The surface that the nanobody covers on bacterial thioredoxin is formed by two helices, the adjoining strands and short connecting loops. It combines aliphatic and aromatic side chains with lysines and acidic residues.

Target sequence: MKMVKYVESIDEFKEYVGSGKVVMDFYAEWCGPCKMLTPVLEEVSKKLEGQVRIVKCDIDKFPEIASAFKVMSVPTLIYFQDGKAITAMSGYMPEPQLLNWISEAQKKAA

Starting nanobody (VHH) sequence: DVQLQASGGGSVQAGGSLRLSCVASQNIELMLNLGWYRQVPGSQRERVALIKVKNIEYAGSVEGRFTISRDNAKNSIYLQMNNLKPEDSAVYYCRAGRLDDYWGQGTQVTVSS

Folding the sequences together gives this model.
Amino acid sequence: MKMVKYVESIDEFKEYVGSGKVVMDFYAEWCGPCKMLTPVLEEVSKKLEGQVRIVKCDIDKFPEIASAFKVMSVPTLIYFQDGKAITAMSGYMPEPQLLNWISEAQKKAA
Amino acid sequence: DVQLQASGGGSVQAGGSLRLSCVASQNIELMLNLGWYRQVPGSQRERVALIKVKNIEYAGSVEGRFTISRDNAKNSIYLQMNNLKPEDSAVYYCRAGRLDDYWGQGTQVTVSS
């Protein structure tokens, strides 16, 4: 069972965000706060297994995706539900805050 | 901002065909919701066709007669309208979006009996 998934192509990105509930983490390899966020995302992914999928997208590998979604800084999280981008936030947050943000994003999508 | 330019409307007799085009000012490859809507005066704008990531949805009244498509290289979406009926007469609007939604200016379709 894989914990957090990584976008490997534009087609794969579209598959991930095209249905269901997804948090997309836009990150870069050089980004210190992104590295701090990764273990938080792994824990949240475990807690939300079967409910919300967490996926990571490298902005240097996919600058066209980052540009299309107006990602101006890293890390940036965008919540997608049923193929629609609902809300975004930037910066590191610890697990309790991330879980709350996801819960609020789901309410906004309802 | 994304600018959308709709065209291809006109007058046609019932049973005829028209092809609508909508050209975006930016790349549409990563837009998640591309669609056509229509509106008659005094009514709400109604969804006609929508390209979603995994499927294409049509309003029941146009299913089997209309086909939505896209051409990413031309930043365009199209609506092929066949076997047109007088009740299809409306202003047709294209829609595209990622985080925000953008609308075309509309193109008039008039179908006479």
């Amino acid at each position: 069972m894989k914990m957090v998934k990584y976008v490997e192509s534009i087609d794969e990105f579209k598959e991930y965000v095209g249905s269901g509930k997804v948090v997309m983490d836009f990150y870069a390899e050089w980004c210190g706060p992104c590295k701090m966020l990764t273990p938080v995302l792994e824990e949240v992914s475990k807690k939300l297994e079967g409910q919300v999928r967490i996926v990571k997208c490298d902005i240097d590998k996919f600058p066209e995706i980052a540009s299309a979604f107006k990602v101006m800084s890293v890390p940036t999280l965008i919540y997608f539900q049923d193929g629609k981008a609902i809300t975004a936030m930037s910066g590191y947050m610890p697990e309790p805050q991330l879980l709350n943000w996801i819960s609020e994003a789901q309410k906004k999508a309802a | 901002d994304v600018q959308l330019q709709a065209s291809g409307g006109g007058s046609v007799q019932a049973g005829g065909s028209l092809r609508l085009s909508c050209v975006a000012s930016q790349n549409i490859e990563l837009m998640l919701n591309l669609g056509w809507y229509r509106q008659v005066p005094g009514s709400q704008r109604e969804r006609v066709a929508l390209i979603k990531v995994k499927n294409i949805e049509y309003a029941g009244s146009v299913e089997g007669r209309f086909t939505i498509s896209r051409d990413n290289a031309k930043n365009s979406i199209y609506l092929q309208m066949n076997n047109l009926k007088p009740e299809d007469s409306a202003v047709y609007y294209c829609r595209a979006g990622r985080l925000d939604d953008y609308w075309g200016q509309g193109t008039q379709v008039t179908v006479s009996s």

Residues are numbered sequentially along each chain, not by an antibody convention. All structures and effects described here come from computation rather than experiment. Each candidate carries one new mutation and is compared with the incumbent, the best design up to that point. The first incumbent is the starting nanobody, for which no reliable binding position emerges.

## Candidate 1: L30F

Binder L30, in CDR1, has no assignable contacts yet and is exchanged for the larger, aromatic phenylalanine. The mutation is predicted to diminish binding and is dropped. The complex remains ill defined, so contacts cannot explain the loss.

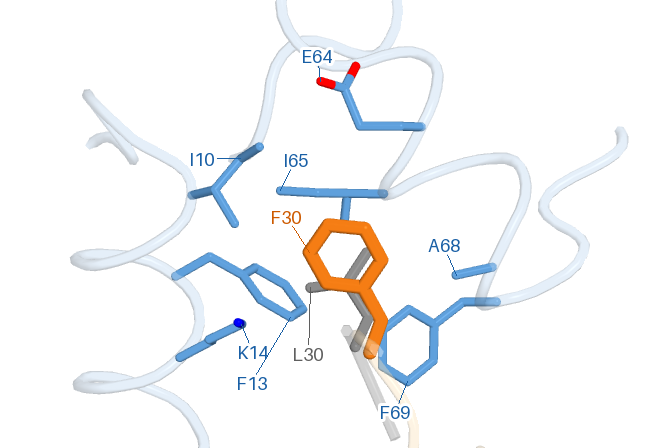
L30F near target I10, F13, K14, E64, I65, A68 and F69, with the old side chain gray, the new one orange and target residues blue. Only one of the repeated predictions is pictured each time, with dashes for its possible hydrogen bonds; only those that persist from model to model count as bonds in the text.

## Candidate 2: K54H

In CDR2, binder K54, also without known partners, becomes histidine, which is shorter and mostly uncharged. Predicted affinity is about the same. Neither version settles reliably on the target, and the incumbent stays.

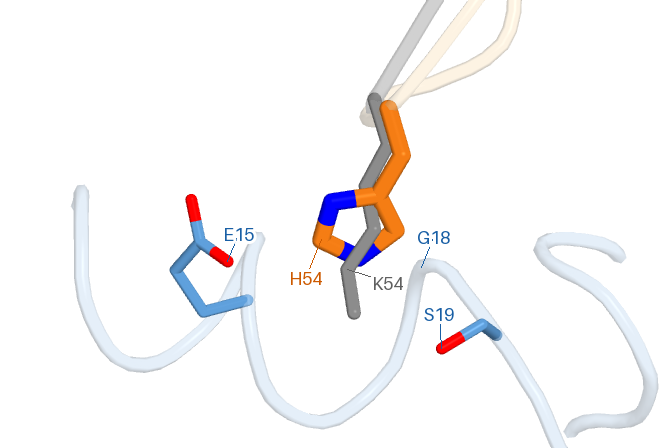
K54H with target E15, G18 and S19.

## Candidate 3: L30A

Binder L30, its surroundings still uncertain, is trimmed to alanine. This candidate is predicted to bind worse and is set aside. Its placement is unresolved, though the loss of nonpolar surface is a possible cause.

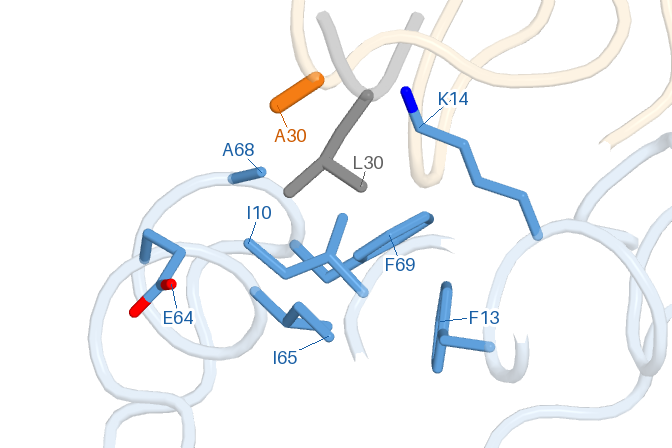
L30A with target I10, F13, K14, E64, I65, A68 and F69.

## Candidate 4: L30E

The same unplaced leucine now gives way to negatively charged glutamate. The change is expected to reduce affinity, and leucine stays. No dependable contacts appear, so it is only an inference that the position disfavors an acid.

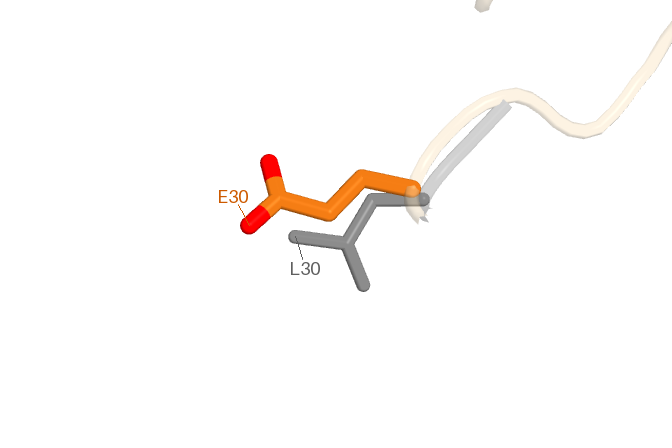
L30E, with the old binder laid onto the new pose and no target residue close enough to draw.

## Candidate 5: V53E

Binder V53 in CDR2, with no established contacts, changes from a small hydrophobic residue to a longer acidic one. Predicted affinity is lower and the mutation is discarded. The modelled complex is too uncertain to show why.

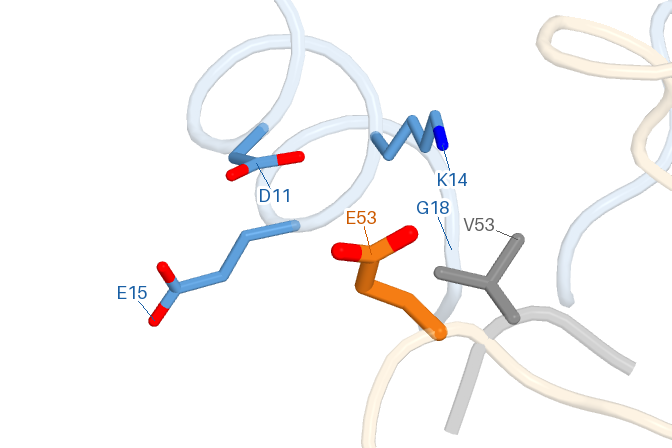
V53E with target D11, K14, E15 and G18.

## Candidate 6: R98A

Binder R98 in CDR3, likewise without defined partners, is cut back to alanine. The mutation is predicted to boost binding, and this candidate becomes the incumbent.

The nanobody now takes up a well-defined position, with its A98 against target A68 and F69. A methyl group suits this nonpolar end of a helix, whereas the long, charged arginine probably keeps the surfaces apart. Binder L30, V53 and L99 now have identifiable nonpolar contacts as well.

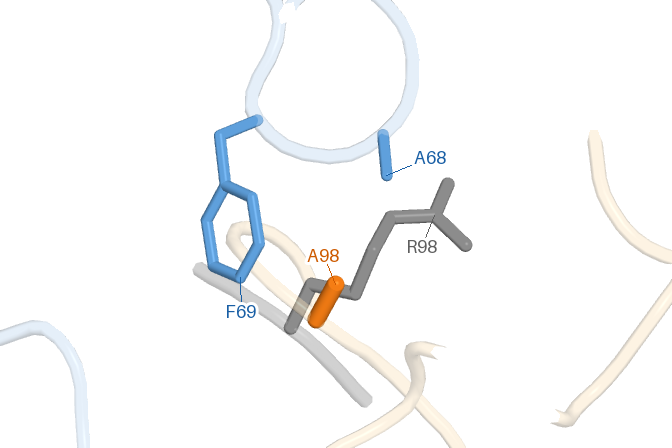
R98A with target A68 and F69.

## Candidate 7: V53L

In the new incumbent, binder V53 rests against target K14 and G18. Leucine adds one carbon and moves the branch point outward. The candidate is predicted to bind worse and is not kept. Its placement becomes uncertain, perhaps because the compact valine fits the helix surface more closely than a longer side chain can.

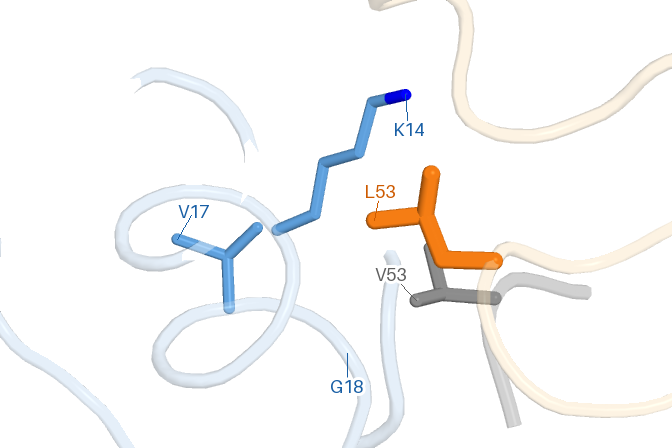
V53L with target K14, V17 and G18.

## Candidate 8: N33E

Binder N33 in CDR1, which only grazes target G83 and K84, becomes glutamate. Predicted affinity is essentially unchanged, so the incumbent stands.

E33 brushes K84 without forming a salt bridge. Elsewhere, binder D1 gains a salt bridge with target K70, while binder L32 loses contact with target V17. These shifts may offset one another, and an acid merely near a lysine seems to add little.

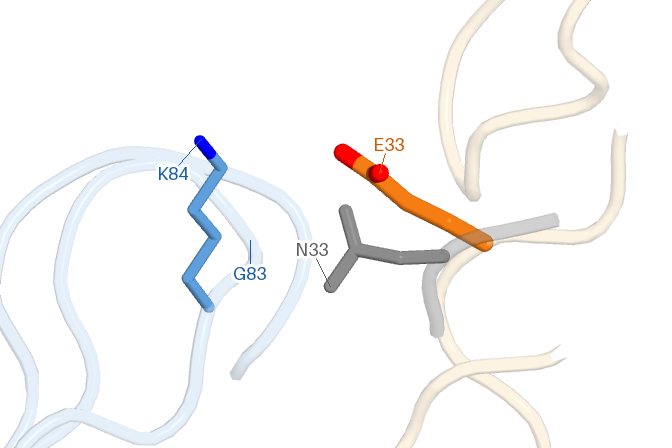
N33E with target G83 and K84.

## Candidate 9: E29G

Binder E29 in CDR1 forms a salt bridge with target K14 while lying close to the like-charged D11. Glycine removes its side chain altogether. This is expected to reduce affinity, and glutamate is retained.

The binding position is no longer clear. The glutamate apparently contributes more than its proximity to D11 costs, and glycine may also loosen the loop.

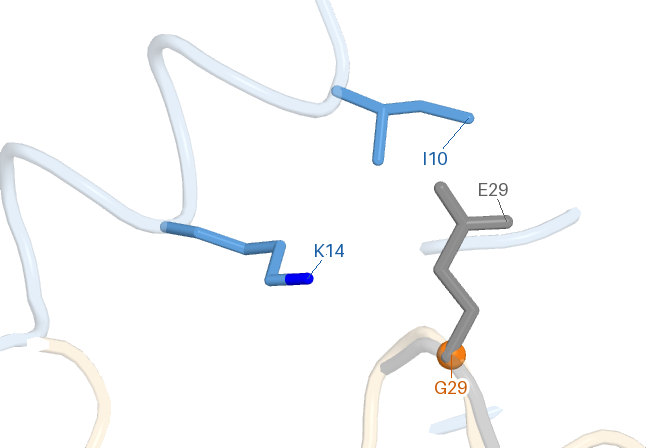
E29G with target I10 and K14.

## Candidate 10: V53E

Glutamate is tried at binder position 53 again, now in the R98A background, where valine contacts target K14 and G18. The mutation is predicted to diminish binding and is dropped. No reliable arrangement survives, despite the nearby lysine. Glutamate and leucine are both longer than valine, which suggests limited room here.

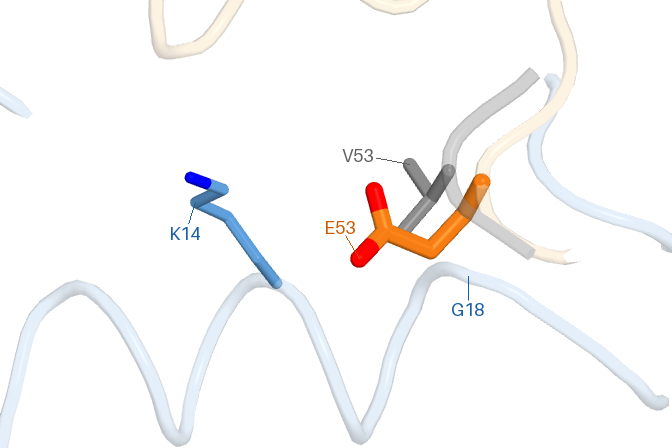
V53E with target K14 and G18.

## Candidate 11: K54Q

Binder K54 makes a salt bridge with target E15 and lies against G18 and S19. It is replaced by neutral glutamine. The candidate is predicted to bind about equally well and does not displace the incumbent.

Q54 only skims those three residues. As with histidine, giving up the lysine matters little, plausibly because an exposed ion pair gains hardly more than it pays in lost hydration.

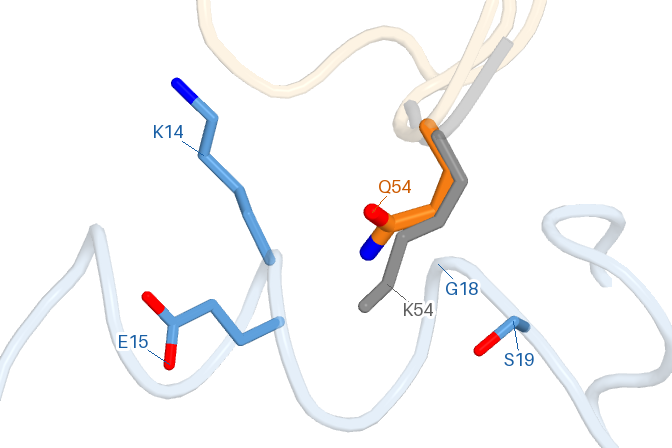
K54Q with target K14, E15, G18 and S19.

## Candidate 12: L30D

Binder L30 now sits between the two target helices, touching K14, E64, I65 and A68. Aspartate puts a short, charged side chain in its place. Predicted affinity is far lower, and the mutation is rejected.

The model loses its defined interface. A carboxylate here would probably have to shed water against I65 and A68 while facing the negative charge of E64, a reading that also fits L30E.

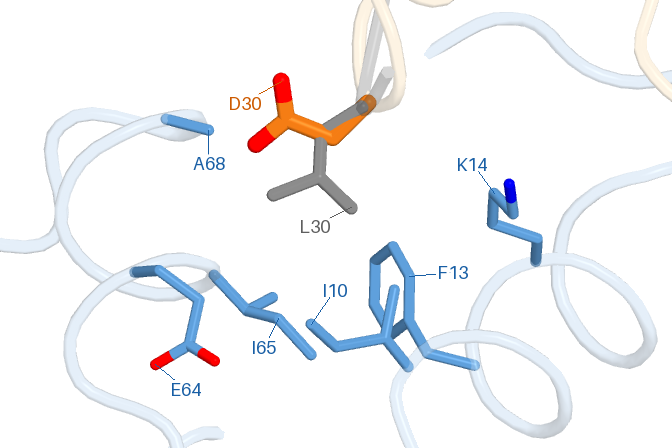
L30D laid onto the earlier design's pose, with target I10, F13, K14, E64, I65 and A68.

## Candidate 13: A98W

Binder A98, in contact with target A68 and F69, is enlarged to tryptophan. The candidate is predicted to bind much worse, so alanine stays. The nanobody can no longer be placed with confidence. An aromatic ring can pair well with phenylalanine, but there seems to be no space for one here.

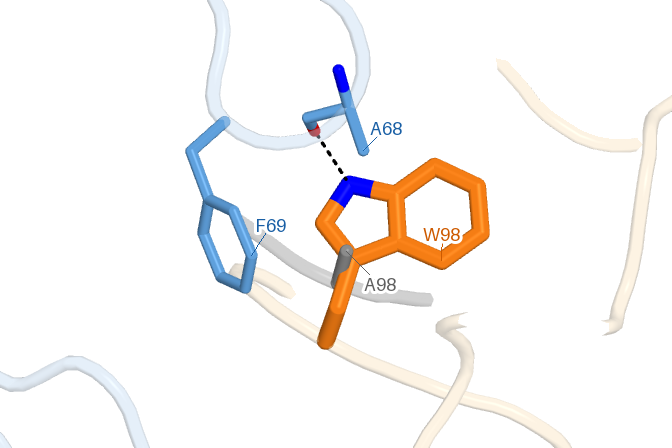
A98W with target A68 and F69.

## Candidate 14: L99V

Binder L99 in CDR3 leans on target F69 and is shortened to valine. No appreciable change in affinity is predicted, and the incumbent keeps its leucine. V99 still touches F69, suggesting that either branched side chain can supply this limited contact.

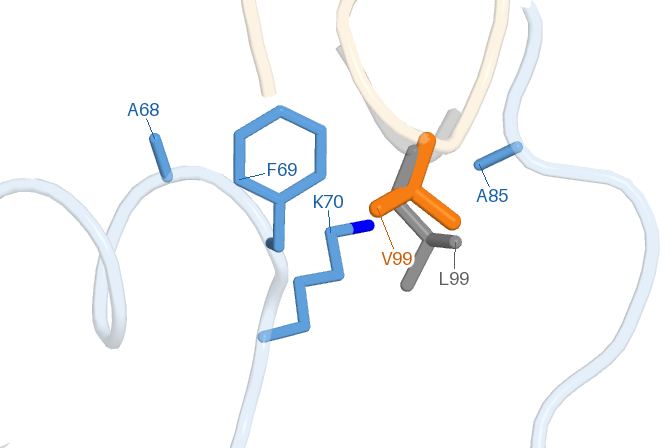
L99V with target A68, F69, K70 and A85.

## Candidate 15: A98Y

Tyrosine replaces binder A98 at its contact with target A68 and F69. The mutation is expected to reduce affinity and is not carried forward. The interface again becomes indistinct. Arginine, tryptophan and tyrosine differ in chemistry yet all trail alanine, pointing to size as the likely constraint.

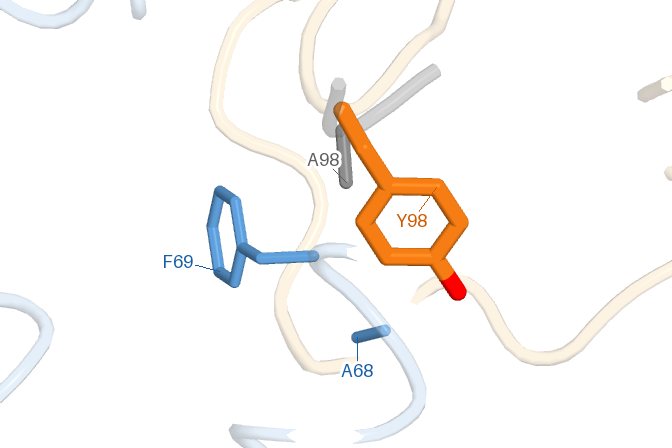
A98Y with target A68 and F69.

## Candidate 16: L30P

Binder L30, which touches target K14, E64, I65 and A68, becomes proline, whose ring restricts the backbone. This candidate is predicted to bind better and takes over as incumbent, carrying L30P/R98A.

P30 itself contacts only I65 and A68. Its neighbor E29, however, now lies against target I10 and makes a hydrogen bond involving backbone with K14, in place of the earlier salt bridge. Binder D1 pairs with target K70, while binder L32 and K54 lose their contacts with target G83 and S19, respectively. Proline may hold CDR1 in a favorable shape while keeping a nonpolar contact. That would explain why neither greater bulk (phenylalanine) nor simple shortening (alanine) helped.

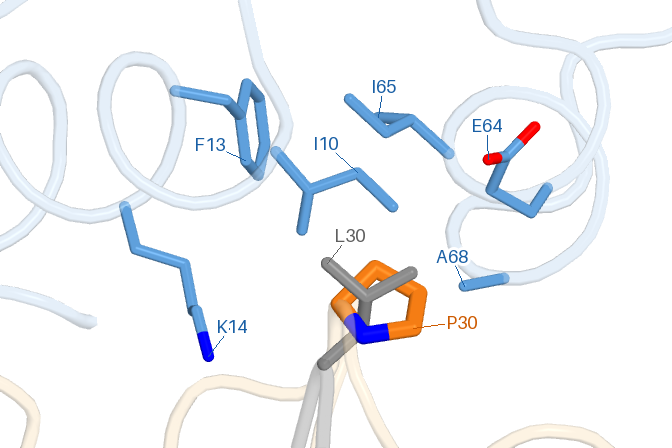
L30P with target I10, F13, K14, E64, I65 and A68.

## Candidate 17: E29N

Binder E29 now touches target I10, has the backbone hydrogen bond with K14 and remains near D11. Asparagine shortens it and removes its charge. Predicted affinity is much lower, and the incumbent is unchanged.

The candidate has no settled position. As with glycine, relieving repulsion from D11 is not enough, so glutamate's reach, its charge or both seem to matter.

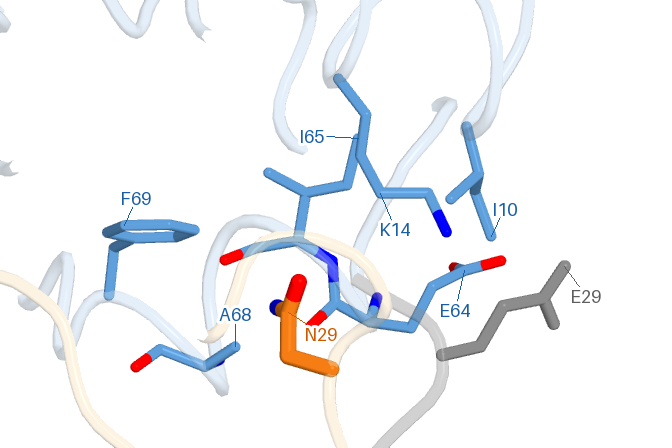
E29N laid onto the earlier design's pose, with target I10, K14, E64, I65, A68 and F69.

## Candidate 18: L99M

Binder L99, whose only partner is target F69, becomes the unbranched, flexible methionine. The mutation is predicted to boost binding greatly and is adopted.

M99 keeps F69 and extends to target K70 and the strand residues I78, A85 and T87. It also forms a main-chain hydrogen bond with the backbone of A68. Elsewhere, binder L32 regains target G83, and binder V53 adds a contact with target E15. Methionine probably threads into a recess between helix and strands that the branched leucine and valine cannot reach.

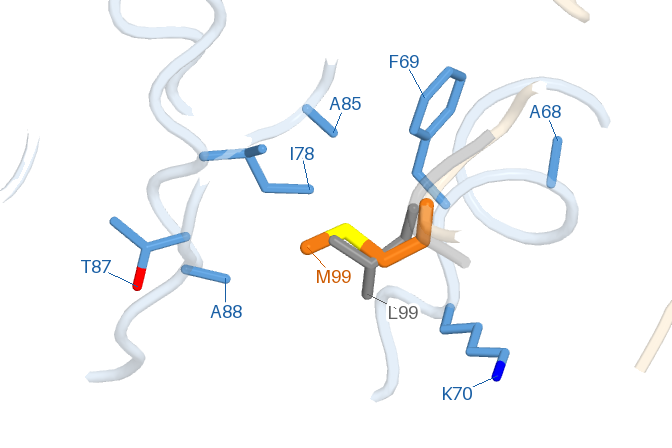
L99M with target A68, F69, K70, I78, A85, T87 and A88.

## What the target wants from a binder

The best design overall is L30P/R98A/L99M. It is predicted to bind far better than the starting nanobody, with a confidently modelled interface.

Final sequence: DVQLQASGGGSVQAGGSLRLSCVASQNIEPMLNLGWYRQVPGSQRERVALIKVKNIEYAGSVEGRFTISRDNAKNSIYLQMNNLKPEDSAVYYCRAGAMDDYWGQGTQVTVSS

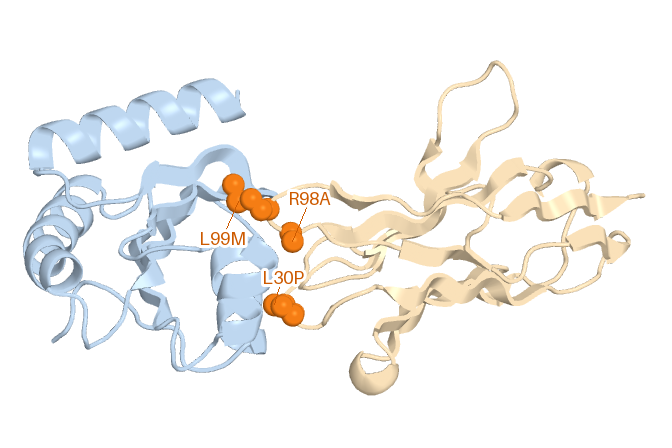
The whole final complex, with the target pale blue, the binder pale orange and the side chains that differ from the start as orange spheres.

The predictions favor a nonpolar center around target F69. Binder position 98 needs a small side chain against A68 and F69, and position 99 a long, flexible hydrophobic one that reaches I78, A85 and T87. Binder L32, never mutated, adds contacts with target K14, V17, F69, F80 and G83.

Along the helices, the predictions favor proline at binder position 30, which ends up against target E64 and I65, glutamate at 29 beside I10 and K14, and compact valine at 53 against K14 and E15. Binder positions 33 and 54 tolerate the polar alternatives tried, although N33 was tested before it gained its final hydrogen bond to the backbone of target G83. Binder D1 and D100 form salt bridges with target K70, and binder R70 lies near the like-charged target K14, but the effects of these pairings are untested.

The changes to avoid, on these predictions, are bulky residues at binder position 98, acids, phenylalanine or alanine at 30, longer side chains at 53, and shorter, uncharged replacements for E29.